# Fitting a nanobody to a helix-turn-helix protein

A surface that mixes oily side chains with charged and polar ones makes two demands on a binder. It has to cover the oily parts closely, and it has to replace the hydrogen bonds that polar groups give up when water leaves. The site here, a stretch of helices and loops on a helix-turn-helix domain-containing protein from Thermaceae, is such a surface.

The target sequence: MGNFRYIELSQEEDEQLRAIEQSPHMNKKVRLRSQMIRLSNQRWEMSRIAGYVGCHVRTVGAALNAWVSRKFEGLADRPQKGNRRKLHAEALQFMRDKLAEDRCWN

The starting nanobody: DVQLVESGGGLVQAGGSLGLSCAASGTIFDGNLYGWYRQAPGKQREMVATSTRSGSTNYADSAKGRFTISRDNAKNTVYLQMNSLKPEDTAVYYCNYIAFYGDTFIRNYWGQGTQVTVSS

Backbone model:
Amino acid sequence: MGNFRYIELSQEEDEQLRAIEQSPHMNKKVRLRSQMIRLSNQRWEMSRIAGYVGCHVRTVGAALNAWVSRKFEGLADRPQKGNRRKLHAEALQFMRDKLAEDRCWN
Amino acid sequence: DVQLVESGGGLVQAGGSLGLSCAASGTIFDGNLYGWYRQAPGKQREMVATSTRSGSTNYADSAKGRFTISRDNAKNTVYLQMNSLKPEDTAVYYCNYIAFYGDTFIRNYWGQGTQVTVSS
């Protein structure tokens, strides 16, 4: 059997994904993937989700599979193999650089 | 890696007030989404309040009108002011922080929790 027919979310996971979905500054792909996952938790078939969201069923399947394997990290696009640690470090370094700039912007 | 440390929990009489804080340390993000969650014995962990980067807040029905989430970005700290406490508010309260950078970085962080006990 495949690993799942529907996503099953804990109450906390459902509420976290709802908060992400409702965050207007969040990347659109991340918000849509959160919505797809929550609809599957509500027992929507992938084809229904795809029709409602307005995307290909393959896109829905990929989002649900990414959630099963990576949870919240699956909401992001997967970096190329070998770049995952580098992208993470670069994001952290960018955030550190922004905080340091608050003191000395020219 | 981010560490979240909650504080401010304790024992309080019904009708009383308590302020929780959650300090973030380690690699500090601009913060995309903070939340307070709680878990009572025998129940699943549930949302109490969330605060987005844009300043939007969302509250569980059980918290509306009594609890206020706020944040101090200079101190990397999020707060939960709890008023008119009831015995059913007794739970371990957890700080949650979901960090985002574009569509290539997402991390979900939890604190260790702080006990709140409301006696009748």

Numbering runs sequentially along each chain and follows no antibody scheme. All structures and outcomes here are computed predictions, with nothing measured in a lab.

At the start, the binder's framework lies against the target helix carrying Glu12, Glu15 and Gln16. Its third binding loop, CDR3, reaches the target's Ile20, Val30 and Phe72, while CDR1 and CDR2 contribute nearby. In each round, a script makes one mutation in the template, meaning the best design so far.

## Phenylalanine in place of Ile106

What does an aromatic ring do at this CDR3 position? It brings a large predicted loss, and the starting design remains the template. The binder's Ile106 rests against the target's Val30, Phe72 and Leu75, but with phenylalanine the model cannot place the binder reliably. Both side chains are hydrophobic, so the likely problem is the ring's size and shape.

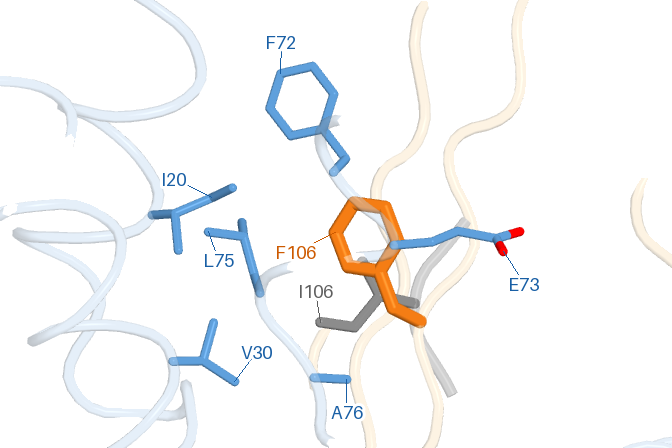
Phenylalanine in place of Ile106 near Val30, Phe72 and Leu75, with the old side chain gray, the new one orange and target residues blue. In every panel, a dashed line is a polar contact in that particular model; the text goes by what most predictions agree on, which may be fewer bonds.

## Glutamine in place of Phe100

How does CDR3 fare when a ring gives way to an amide? Predicted binding is improved, and Gln100 joins the template. Phe100 lies against the target's Met26. Glutamine keeps that contact, reaches Asn27 and hydrogen-bonds to its backbone, which a phenylalanine side chain cannot do.

That bond plausibly helps, although the whole pose also moves. Among other changes, the binder's Thr52 meets the target's Ser23, and the binder's Phe29 leaves the target's Leu92 and Met95.

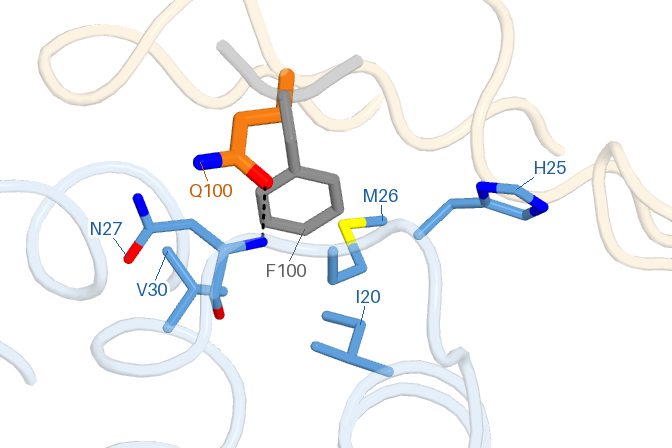
Glutamine in place of Phe100, with the target's Met26 and Asn27.

## Arginine in place of Leu33

Can this CDR1 position carry a positive charge? The mutant is predicted to bind far worse and is set aside. Leu33 covers the target's Ala19, Ile20 and Met26, whereas arginine leaves no dependable model of the complex. A long, charged side chain is probably a poor match for these nonpolar neighbours.

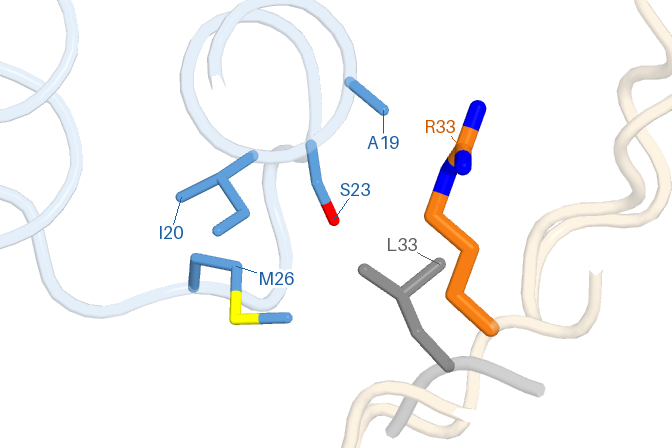
Arginine in place of Leu33, with the target's Ala19, Ile20 and Met26.

## Phenylalanine in place of Leu33

What about a larger hydrophobic residue at the same spot? This is far inferior by the score, so leucine stays. The ring touches the target's Ala19 but loses Ile20 and Met26. The pose shifts, adding a hydrogen bond from the binder's Ser54 to the target's His25 while breaking the one between the binder's Met47 backbone and the target's Glu15. Oiliness apparently is not enough without the shape to match.

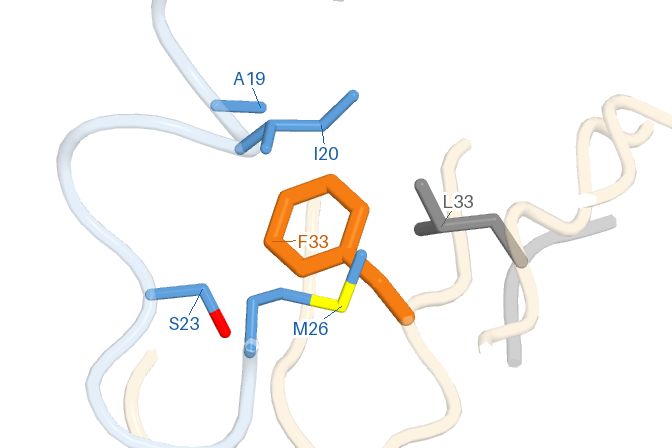
Phenylalanine in place of Leu33, with the target's Ala19, Ile20 and Met26.

## Valine in place of Ile106

What happens if this CDR3 side chain is one carbon smaller? The result is a predicted gain, and Val106 is carried forward with Gln100. In the template going into this round, Ile106 touches the target's Glu73, Leu75 and Ala76. Valine keeps the last two and trades Glu73 for Val30 and Phe72, a more hydrophobic setting.

The binder's Asp103 also gains a backbone hydrogen bond with the target's Asp77, though this puts their negative charges close together. Taken with the phenylalanine result, the gain suggests a snug recess that suits a small branched residue.

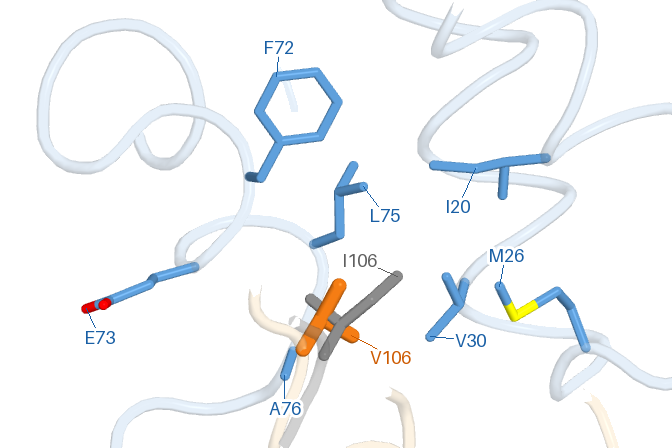
Valine in place of Ile106, with the target's Val30, Phe72, Leu75 and Ala76.

## Histidine in place of Leu33

Does a smaller, polar ring suit CDR1? Predicted binding is sharply reduced, and the template keeps its leucine. Where Leu33 meets the target's Ala19, Ile20 and Met26, histidine yields no trustworthy pose. The shared lesson of arginine, phenylalanine and histidine seems to be that this patch prefers a moderately sized aliphatic side chain.

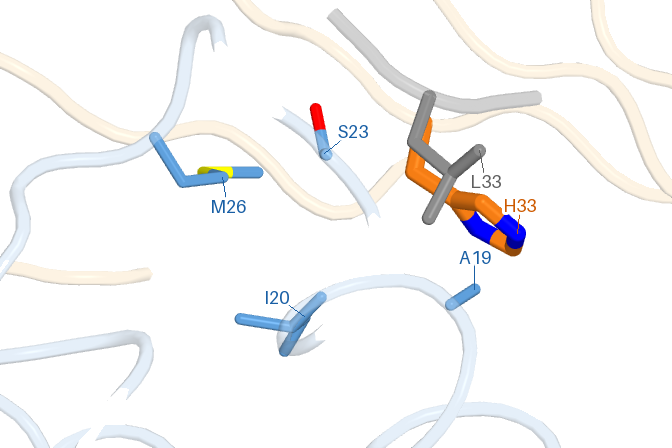
Histidine in place of Leu33, with the target's Ala19, Ile20 and Met26.

## Tyrosine in place of Asn108

Can a phenol stand in for this CDR3 amide? The mutant is expected to be a much weaker binder and is dropped. Asn108 hydrogen-bonds to the target's Gln16 while leaning on Phe72. With tyrosine, the docking becomes uncertain. Its hydroxyl can form hydrogen bonds, but sits much farther from the backbone and probably cannot reproduce the amide's geometry.

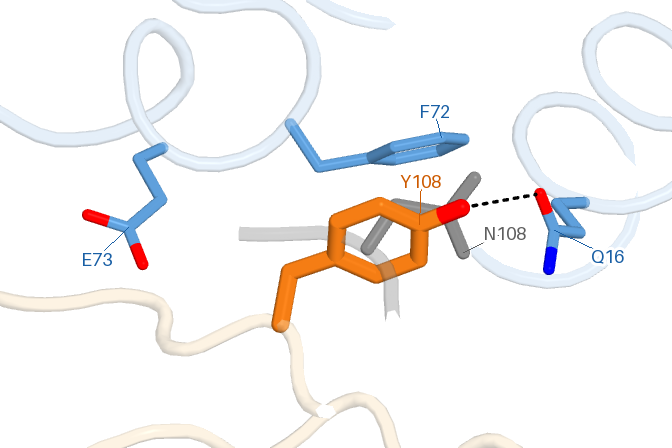
Tyrosine in place of Asn108, with the target's Gln16 and Phe72.

## Phenylalanine in place of Tyr101

Does the hydroxyl on this CDR3 ring matter? Predicted binding is essentially unchanged, so Tyr101 stays. Tyrosine lies on the target's Ala91 and Phe94, and phenylalanine, in a shifted pose, lies on Phe94 and Asp97. The binder's Asp103 leaves the target's Asp77 and hydrogen-bonds to Asn27. Either ring reaches Phe94, which suggests the hydroxyl is dispensable.

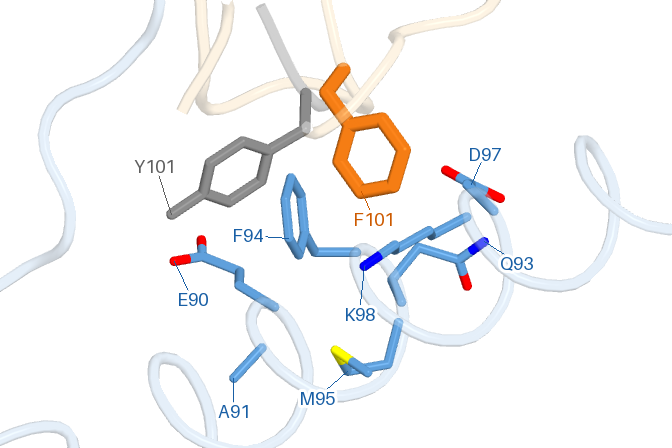
Phenylalanine in place of Tyr101, with the target's Ala91, Phe94 and Asp97.

## Serine in place of Phe29

What follows from swapping a CDR1 ring for a small polar group? The two designs are about level by the score, and the template stands. Neither Phe29 nor serine holds a lasting contact with the target, so there may be little to lose. Elsewhere, the binder's Gln100 and Asp103 let go of the target's Met26 and Asp77, respectively, at no clear net cost.

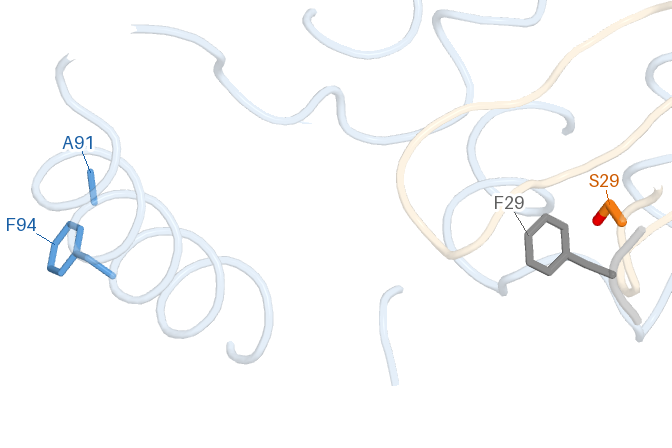
Serine in place of Phe29, with the target's Ala91 and Phe94.

## Tyrosine in place of Ser54

How does extra bulk in CDR2 play out? There is no clear predicted gain or loss, and serine is retained. Both side chains touch the target's His25. The ring finds no additional partner, so its larger surface seems to go unused.

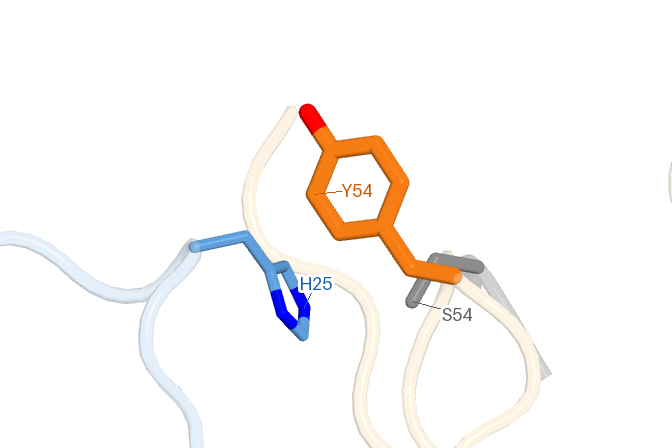
Tyrosine in place of Ser54 near the target's His25, with the old binder laid onto the new pose.

## Phenylalanine in place of Gly31

What if this CDR1 glycine acquires a large side chain? The mutant is predicted to bind worse and is not kept. Gly31 only grazes the target's His25 and Met26, and phenylalanine finds no consistent partner. The binder's Leu33 picks up the target's Ser23, while Asp103 parts from the target's Asp77.

These contacts do not explain the loss well. The loop may need glycine's backbone flexibility.

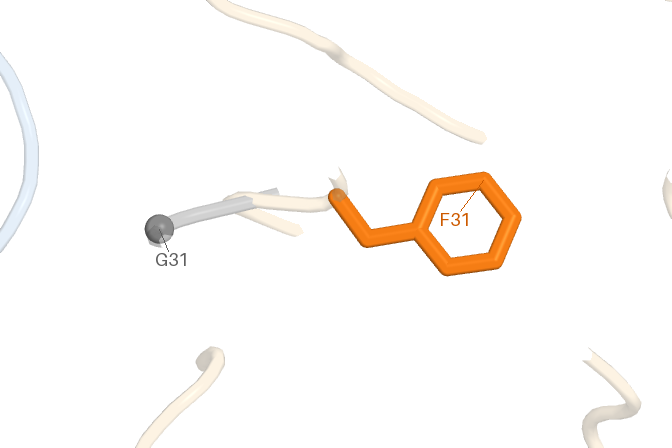
Phenylalanine in place of Gly31, with the old binder laid onto the new pose and no target residue near enough to draw.

## Tyrosine in place of Ile98

How does an aromatic residue fare early in CDR3? It causes a large predicted loss, leaving Ile98 in the template. Isoleucine sits against the target's Gln16 and Ile20, and with tyrosine no convincing pose emerges. The longer, rigid side chain probably crowds a spot where the binder lies close to the helix.

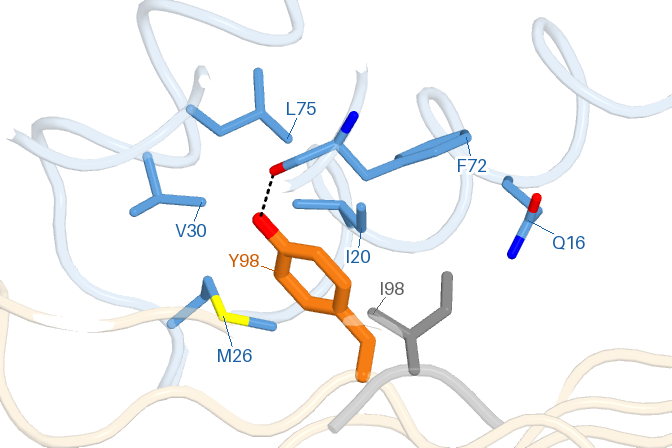
Tyrosine in place of Ile98, with the target's Gln16, Ile20 and Met26.

## Leucine in place of Gly102

What does a hydrophobic side chain do in the middle of CDR3? Predicted binding is about the same, so glycine stays. Gly102 brushes the target's Asn27 and Val30, while leucine settles against nothing. The position seems to have room, but an oily group offers little unless it gets buried.

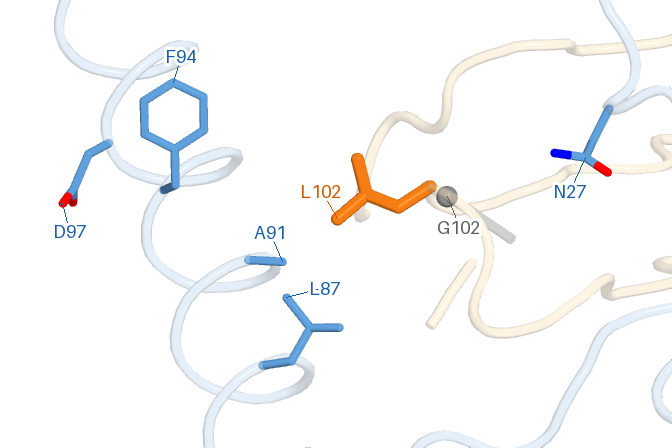
Leucine in place of Gly102, with the target's Asn27, Ala91 and Phe94.

## Glutamine in place of Phe29

Does a longer polar residue change things at this CDR1 position? The mutant is predicted to bind about as well as the template, which is kept. Like the phenylalanine, glutamine has no stable hold on the target. The pose moves, bringing the binder's Tyr37 to the target's Glu12 and its Thr104 to Pro79, while the target's Met26 and Asp77 lose their contacts with Gln100 and Asp103. These changes appear to balance out.

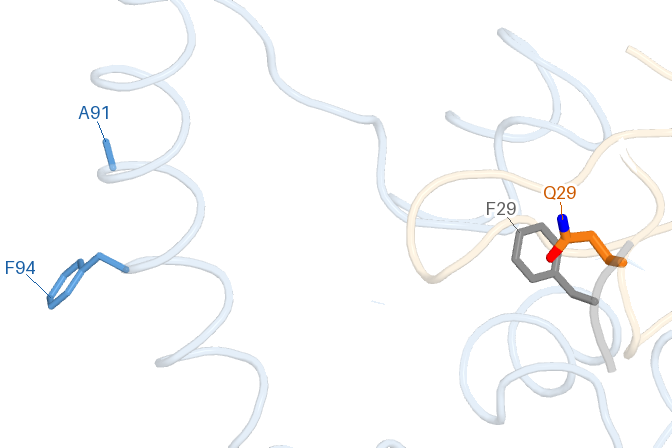
Glutamine in place of Phe29, with the target's Ala91 and Phe94.

## Aspartate in place of Asn108

Can an acid of nearly the same shape replace this CDR3 amide? The mutant is far inferior by the score, and asparagine remains. Asn108 engages the target's Gln16 and Phe72, but aspartate gives no credible complex. It removes a hydrogen-bond donor and would put a negative charge beside a nonpolar ring. With tyrosine also faring badly, the position seems to need both compact size and a neutral amide.

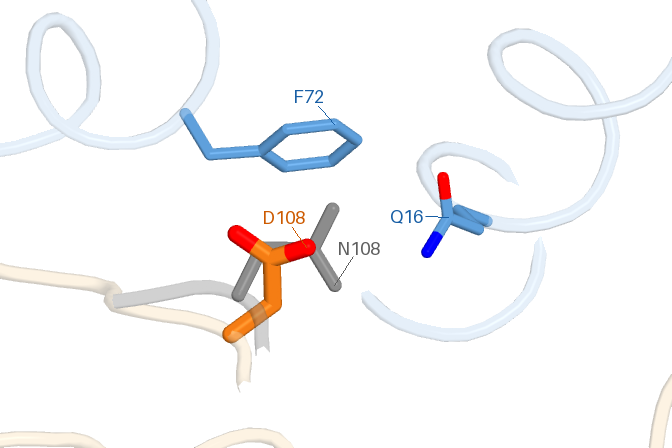
Aspartate in place of Asn108 near the target's Gln16 and Phe72, with the variant laid onto the earlier design's pose.

## Leucine in place of Phe29

And what about an aliphatic residue at position 29? Predicted binding hardly moves, and the template is unaltered. Neither side chain stays in touch with the target, and the binder's Asp103 merely moves its charge away from the target's Asp77. Serine, glutamine and leucine all being neutral suggests that this template asks little of the position.

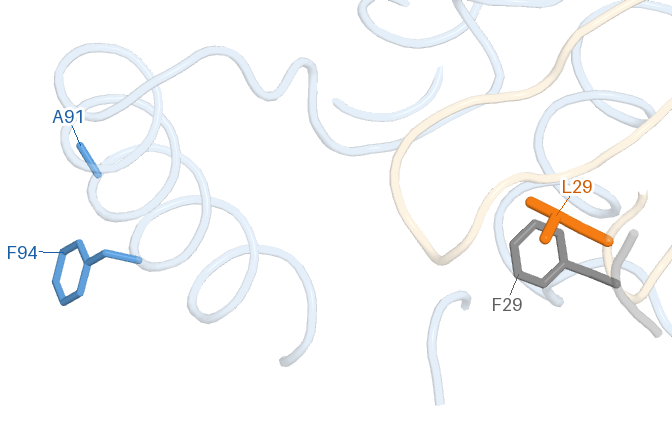
Leucine in place of Phe29, with the target's Ala91 and Phe94.

## Aspartate in place of Thr52

What does a negative charge do in CDR2? This mutant is expected to be a stronger binder, and it becomes the template. Threonine and aspartate both rest on the target's Ser23, so the contacts do not account for the gain. A carboxylate may suit this polar loop or help shape CDR2, but that is conjecture.

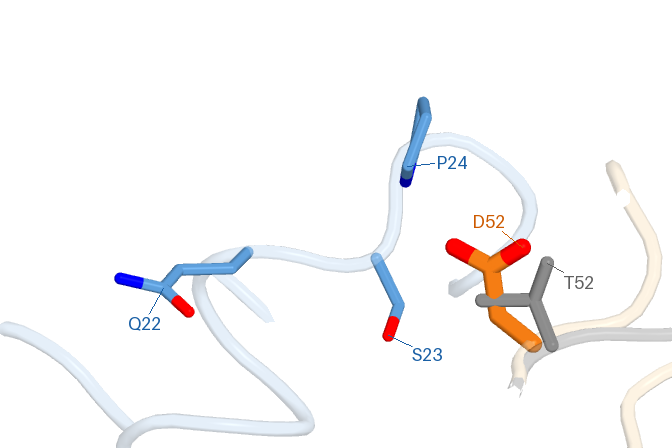
Aspartate in place of Thr52 near the target's Gln22, Ser23 and Pro24, with the old binder laid onto the new pose.

## The best design

The best design combines Asp52, Gln100 and Val106. It is far superior to the start by the score, and its interface is modelled with confidence.

Its sequence: DVQLVESGGGLVQAGGSLGLSCAASGTIFDGNLYGWYRQAPGKQREMVATSDRSGSTNYADSAKGRFTISRDNAKNTVYLQMNSLKPEDTAVYYCNYIAQYGDTFVRNYWGQGTQVTVSS

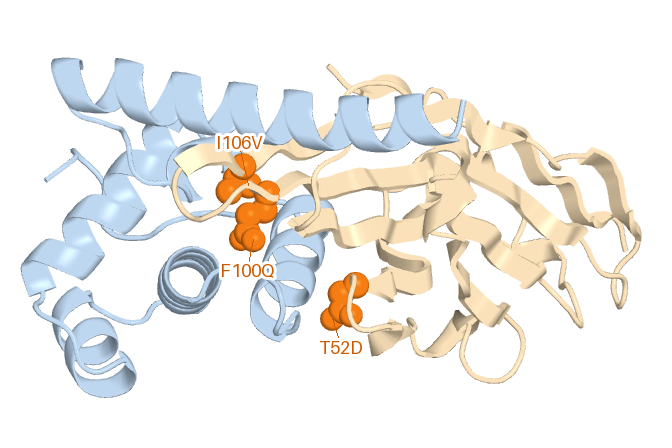
The final complex, with the target pale blue, the binder pale orange and the side chains that differ from the start as orange spheres.

## What this target wants from a binder

The predictions favor closely fitted aliphatic side chains on the hydrophobic patches. Leu33 and Ile98 cover the target's Ile20, with Leu33 also on Ala19, and the small Val106 nestles among the target's Val30, Phe72, Leu75 and Ala76.

At the polar contacts, they favor neutral amides: Asn108 for the target's Gln16, and Gln100 for the backbone of its Asn27. Aspartate is preferred to threonine at binder position 52, for reasons that remain unclear.

In the final model, the binder's Arg45, Asp103 and Arg107 form salt bridges with the target's Glu12, Lys29 and Glu73, respectively. These positions go untested, as do the framework's other contacts with the target's Gln11 to Gln16 stretch. Binder positions 29, 54 and 102 tolerate the substitutions tried, and either ring serves at 101.

The predictions argue against aromatic rings at binder positions 33, 98, 106 and 108, against arginine at 33 or aspartate at 108, and against phenylalanine in place of Gly31. Across this site, they favor a close fit over added bulk.